# Substitutions in a nanobody against a UPF0102 protein

The target is the UPF0102 protein ENI65_10930, from unclassified Gammaproteobacteria. The site spans a helix, neighbouring strands and loops, and the end of the chain. The binder is a 124-residue nanobody with binding loops CDR1, CDR2 and CDR3.

Target sequence: MDKSEIGQQAEKRACQFLQQKGFMLRQCNYRCKQGEIDLVMQDADVLVFVEVRYRKSEYFGSGAETIDSRKQKKLILSANHYLSTQAKHDHACRFDVVSLSGPLQSCTIDWIPDAFD

Starting nanobody: QVQLVESGGGLVQAGGSLRLSCAASRRILRIYGAAWFRQAPGKEREFVAKISSAGTRTTYGDSVKGRFTISRDNAEYLVYLQMDSLKPEDTAVYYCAAGPFGPGGTRPDGVSYWGQGTQVTVSS

Modelled complex:
Amino acid sequence: MDKSEIGQQAEKRACQFLQQKGFMLRQCNYRCKQGEIDLVMQDADVLVFVEVRYRKSEYFGSGAETIDSRKQKKLILSANHYLSTQAKHDHACRFDVVSLSGPLQSCTIDWIPDAFD
Amino acid sequence: QVQLVESGGGLVQAGGSLRLSCAASRRILRIYGAAWFRQAPGKEREFVAKISSAGTRTTYGDSVKGRFTISRDNAEYLVYLQMDSLKPEDTAVYYCAAGPFGPGGTRPDGVSYWGQGTQVTVSS
């Protein structure tokens, strides 16, 4: 399975997980010149930008949930671009991380709401 | 450009309390984390507290943990620092800051947006 297929399956699993939590999907794979947002979801009146992470192994522990500062900056800039071009609401926003580990069909999902600071 | 404006500083006796406020020009608090730093004369700017963009995760510097509380009101684009049990060593200019901070980001060189600062003086 190539890298693109793995990423798409991980994103699909993350989206389904969040939809079971009552989230609505607004857009996937949003792209702008600053970067990309894996999933744009809505949890009630909160706009949620989701970074999906996949690890085949769980040996990285807490490091699997960590997004370095450079990646966070790109995601925040991309989200700001989304808001400036797509936003029609004055809703609160947040970033969530969904970390999947292990085999894709039986992966462990670790959902970290409000993961960015 | 985003502007951050602190208020609520002043003179207080040791053991007293102050509440600092930081007002943002709308959009900065919409998707950013927020923080407070402080700087005493002749010292480097020191991390005090930070809060995630939705307000559910907080981090405190060791010297203020248990005495200070950071909070935010995203509907009004406000960030607060409640300072209790104040000590003379808390005397400093307090700065509001906004992200992105990154993982473990408590150093001032990673801050994107600064306020102008508000003076807090704690007398013995």

All structures and binding outcomes here are computed, not measured. Residues are numbered sequentially along each chain, not by an antibody scheme.

## Step 1

Q: Is G55N+G102E predicted to make a better or a worse binder?

A: A worse one, by prediction. In CDR2, G55 hydrogen-bonds through its backbone to target D114, while G102 in CDR3 grazes target S69, Q72 and D117. The variant cannot be placed reliably. These turns may need glycine's flexibility, or the glutamate may repel D117.

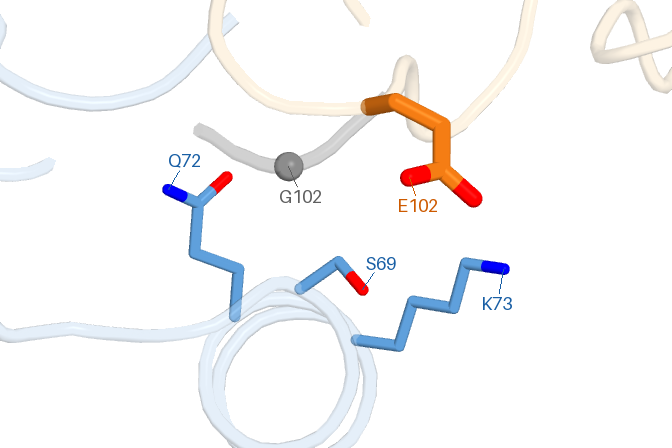
G102E, with the old residue gray, the new one orange and target S69, Q72 and K73 blue. Each close-up shows one of several predicted models, with close polar atoms joined by dashes; the description keeps to bonds found in a majority of the models.

## Step 2

Q: Does R30Q+T56H improve computed affinity?

A: No, predicted affinity drops. R30 in CDR1 hydrogen-bonds to the backbone of target H89, and T56 in CDR2 bonds to target D114 through backbone and side chain. Glutamine removes a charge and histidine replaces a small hydroxyl group with a ring. With the new arrangement uncertain, either could be responsible.

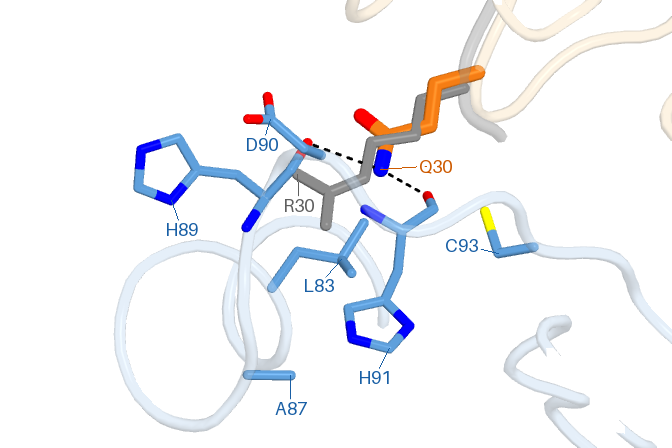
R30Q near target H89, D90 and H91.

## Step 3

Q: What is S52R+P103K expected to do to binding strength?

A: Weaken it, by prediction. S52 in CDR2 hydrogen-bonds to target D114, and P103 in CDR3 rests against target T66, I67 and D68. No dependable complex emerges; long, charged side chains may fit poorly in place of these compact ones.

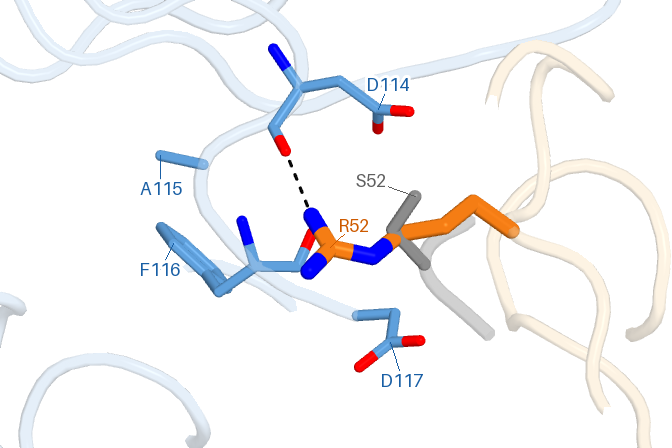
S52R beside target D114, F116 and D117.

## Step 4

Q: Is the R57K variant predicted to be stronger or weaker than the best design so far?

A: Weaker, as modelled. R57 in CDR2 only skims target I112 through A115 and D117. Lysine keeps the positive charge, yet this variant finds no clear placement. The contacts do not explain the loss.

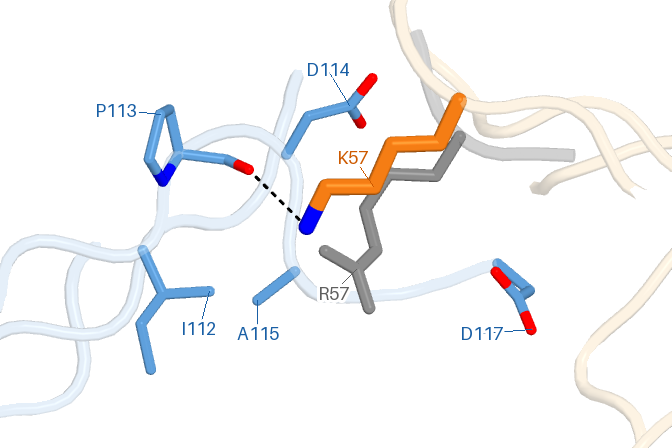
R57K alongside target P113, D114 and A115.

## Step 5

Q: Is S52L worth synthesizing, judging by predicted affinity?

A: No, it is predicted to bind worse. Leucine cannot supply serine's side-chain hydrogen bond to target D114, and the binding geometry becomes uncertain. This lone substitution suggests that the position needs a small polar group.

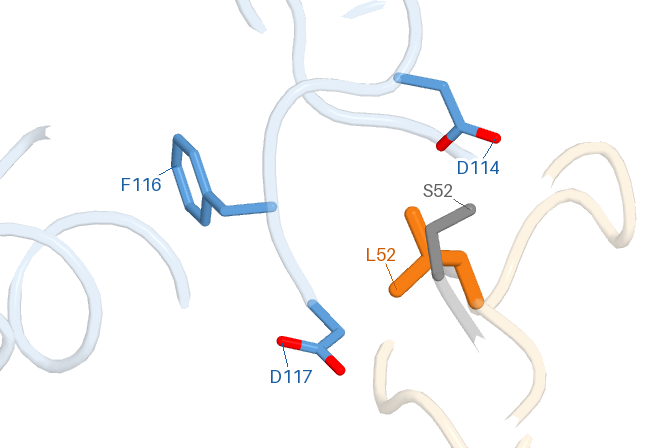
S52L with target D114, F116 and D117.

## Step 6

Q: Is the R30S variant modelled as tighter or looser than the best design so far?

A: Looser, in the prediction. Arginine reaches the backbone of target H89, whereas the serine variant has no trustworthy fit. Length and positive charge may both matter beside target D90. The starting design remains the best so far.

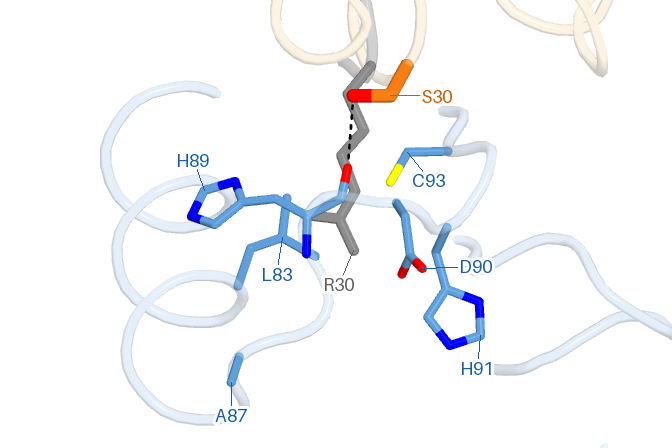
R30S near target L83, H89 and D90.

## Step 7

Q: Is S53T+P100A expected to make the binder better or worse?

A: Far better, by prediction, and both substitutions are carried forward. In CDR2, S53 hydrogen-bonds to target D114; T53 does so through its backbone, leans on target R94 and pairs backbone to backbone with target F116. In CDR3, P100 lies against target K73 and I76, while A100 meets Q72 and K73.

Elsewhere, binder R30 gains a bond to the backbone of target H91, and binder P103 loses its packing with target D68. Threonine favors extended backbones, which may encourage the pairing, but neither substitution is tested alone.

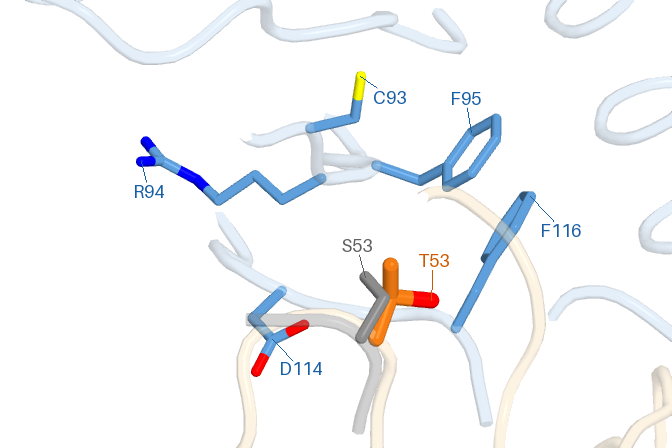
S53T among target R94, D114 and F116.

## Step 8

Q: Does predicted affinity improve with T56S+G99R?

A: No, computed affinity falls sharply. Serine keeps a hydroxyl but lacks the methyl that may help T56 sit against target D114. G99 in CDR3 lies at the edge of contact with target I76 and D117, where arginine may lack room. The modelled complex is too uncertain to separate these explanations.

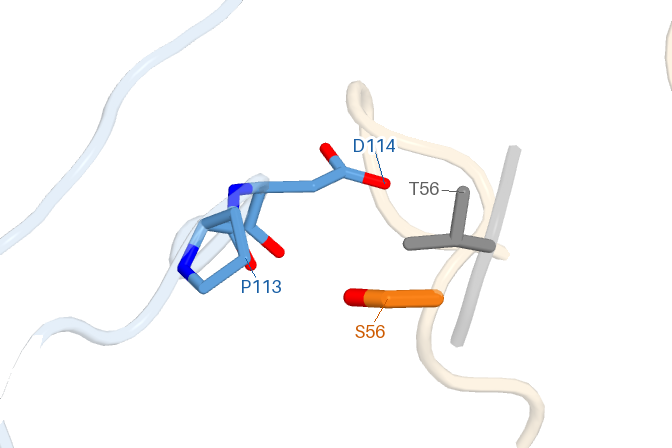
T56S laid onto the earlier design's pose, near target P113 and D114.

## Step 9

Q: What is the expected effect of Y32I+F101N on binding?

A: A large predicted weakening. Y32 in CDR1 rests on target I76, while F101 in CDR3 lies against target D117 and bonds to its backbone. Without these aromatic rings there is no convincing complex, perhaps because their broad surfaces support the interface.

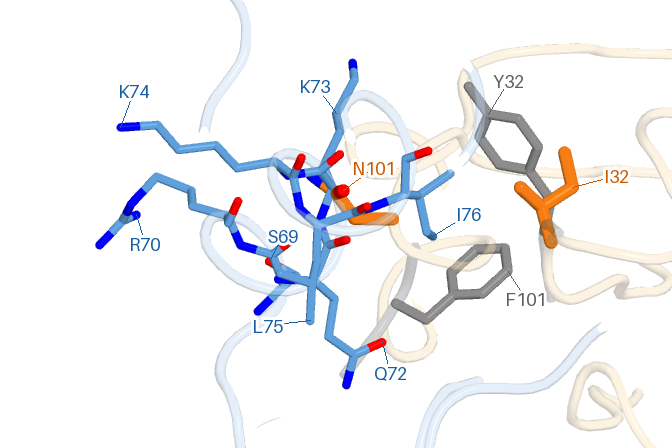
Y32I+F101N overlaid on the earlier pose, with target S69, Q72, K73 and I76.

## Step 10

Q: Is I31V+S52N expected to bind more strongly or more weakly than the best design so far?

A: Much more weakly, by prediction. I31 in CDR1 nestles among target I76, N80, C93 and F95, and binder S52 bonds to target D114. Valine trims the first side chain and asparagine enlarges the second. The variant's placement is unresolved, and this step alone cannot assign blame.

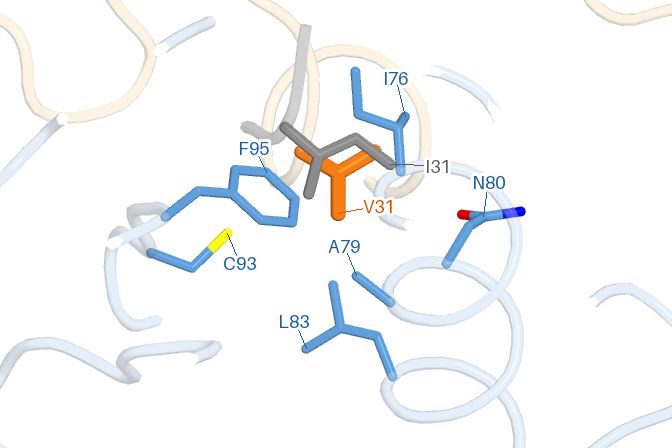
I31V facing target I76, N80, C93 and F95.

## Step 11

Q: Going by computed affinity, is G33E worth making?

A: No, it is expected to bind far worse. G33 in CDR1 just brushes target D117, and the glutamate variant has no settled position. A long, negative side chain beside that aspartate plausibly brings repulsion or crowding.

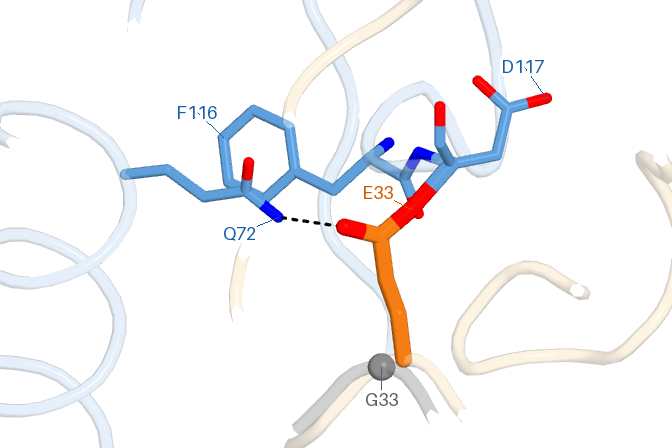
G33E near target Q72, F116 and D117.

## Step 12

Q: Compared with the best design so far, is I31V alone predicted to be tighter or looser?

A: Tighter, as modelled, and it is kept. Valine retains isoleucine's packing with target I76 and F95 while giving up N80 and C93. The smaller branched side chain may seat more comfortably, though the contacts show no obvious gain. This also points to S52N as the problem in step 10.

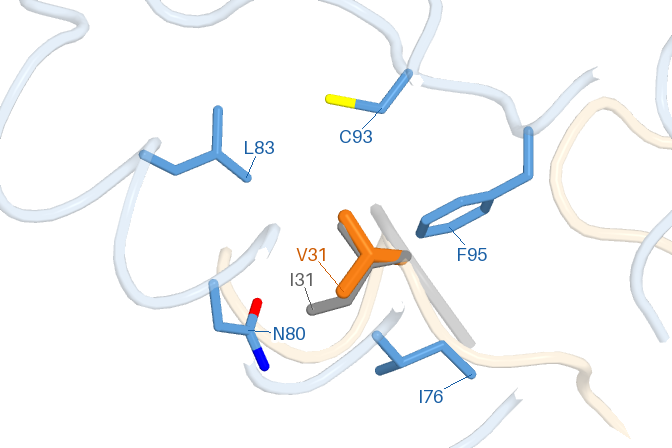
I31V beside target I76, C93 and F95.

## Step 13

Q: Is A54P+R57Y expected to give a better or a worse binder?

A: A far worse one, by prediction. A54 in CDR2 touches target R94 and bonds through its backbone to target D114, whose own backbone now accepts a bond from binder R57. Proline has no amide hydrogen to donate, and tyrosine removes a positive charge. Either may explain why no reliable complex appears.

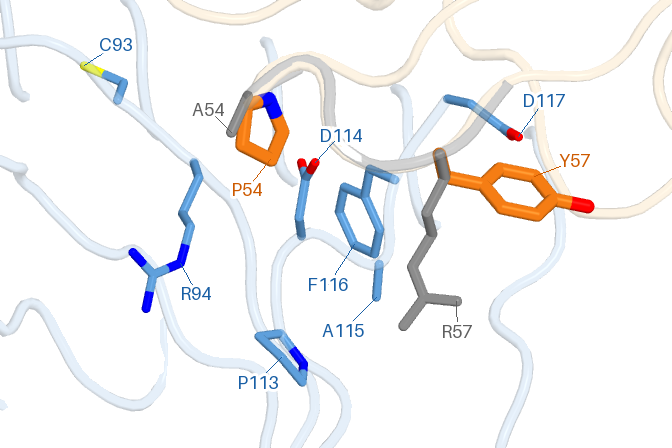
A54P+R57Y set onto the earlier pose, with target R94, P113 and D114.

## Step 14

Q: Does A54K+G99R raise modelled affinity?

A: No, predicted affinity drops steeply. Lysine puts a positive charge where A54 meets target R94, itself positive, and arginine adds bulk near target I76 and D117. The new contacts are uncertain. G99R also features in the loss at step 8, making it suspect without isolating it.

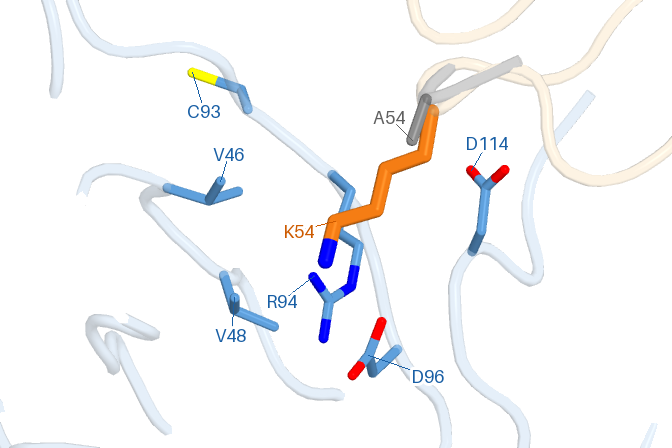
A54K superimposed on the earlier pose, near target R94, D96 and D114.

## Step 15

Q: How is K50E+G99D expected to affect binding strength?

A: Predicted binding weakens greatly. K50 in CDR2 forms a salt bridge with target D117. Reversing that charge and adding an aspartate nearby leaves no credible fit, plausibly because the acids repel one another.

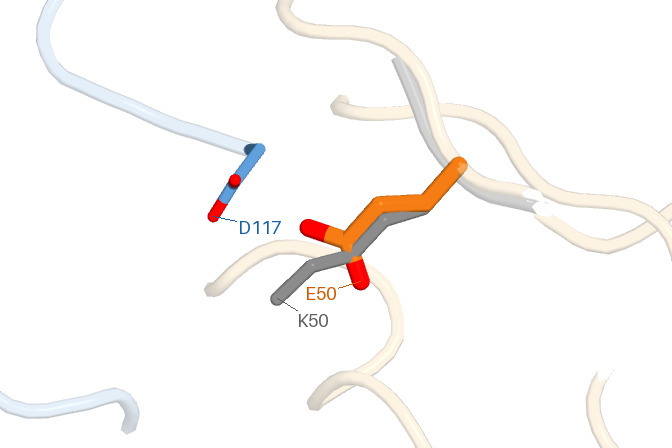
K50E laid onto the earlier pose, beside target D117.

## Step 16

Q: Is I28V+V31F predicted to be stronger or weaker than the best design so far?

A: Far weaker, as computed. Position 28 in CDR1 makes no lasting target contact before or after. F31 keeps valine's contacts with target I76 and F95 and adds A79, N80 and L83, while binder S52 gains packing with target D117. The added contacts do not explain the loss, though the large ring may disturb how the loop sits.

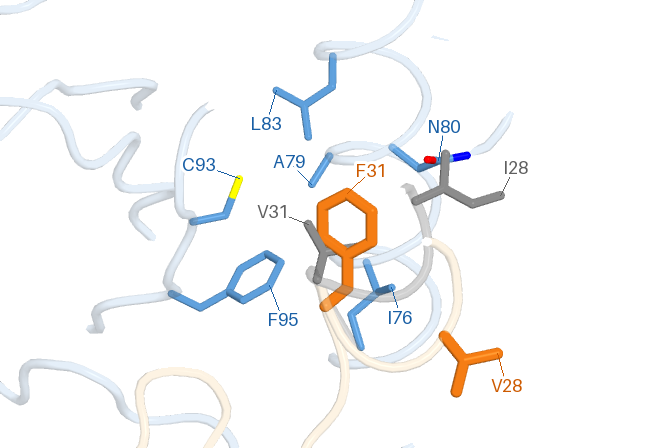
I28V+V31F with target I76, A79, L83 and F95.

## Step 17

Q: Does the predicted affinity of G33A+R57K make it worth synthesizing?

A: Likely yes: predicted binding improves, and both are kept. A33 rests against target D117, which glycine hardly reaches. K57 hydrogen-bonds to the backbones of target P113 and D114, where arginine bonds only to D114.

Binder R27 gains packing with target D90, binder R30 shifts its packing from D90 to target C93, and the backbone of binder A100 bonds to target S69. R57K alone loses in step 4, so the gain may come from alanine, or lysine may suit the altered surroundings.

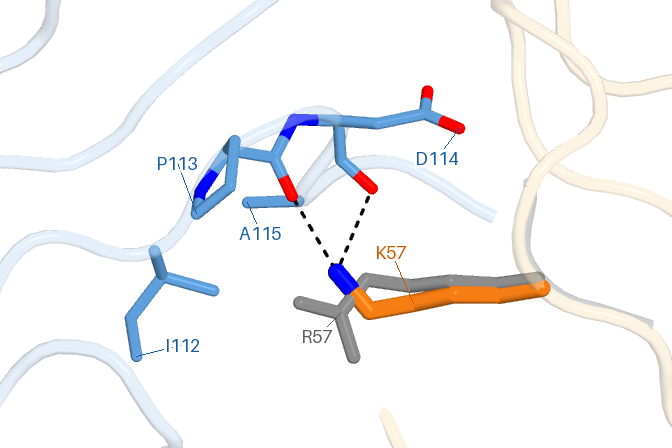
R57K next to target I112, P113, D114 and A115.

## The resulting design

The best design overall carries I31V+G33A+S53T+R57K+P100A. It has a confidently modelled interface and is predicted to bind far better than the start.

Final sequence: QVQLVESGGGLVQAGGSLRLSCAASRRILRVYAAAWFRQAPGKEREFVAKISTAGTKTTYGDSVKGRFTISRDNAEYLVYLQMDSLKPEDTAVYYCAAGAFGPGGTRPDGVSYWGQGTQVTVSS

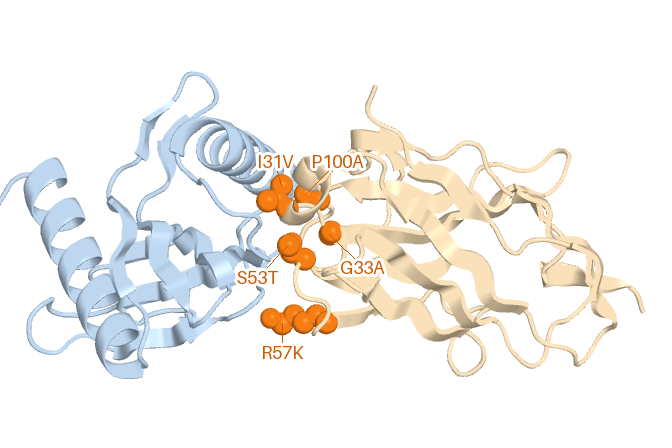
The whole final complex, with the target pale blue, the binder pale orange and the substituted side chains as orange spheres.

## What this target wants from a binder

The predictions favor a close fit around the target's acidic chain end. Binder residues 52 to 57 surround target D114 with hydrogen bonds, many from the backbone. Serine at 52, threonine at 53 and 56, and small residues at 54 and 55 suit this arrangement, with a positive side chain at 57. Target D117 takes a salt bridge from binder K50, packing from A33 and F101, and backbone bonds from CDR3.

Against target I76 and F95, the predictions favor a modest hydrophobic side chain at binder position 31, valine over isoleucine, with aromatic Y32 alongside. The binder's small A100 lies on the target helix, and its long, positive R27 and R30 form salt bridges with target D90.

The predictions argue most directly against enlarging binder S52, shortening R30 to serine or placing glutamate at 33. Paired substitutions also suggest avoiding other acids near target D117, bulk at binder positions 31, 54 or 99, replacement of G55 or G102, and loss of the aromatic rings at 32 and 101.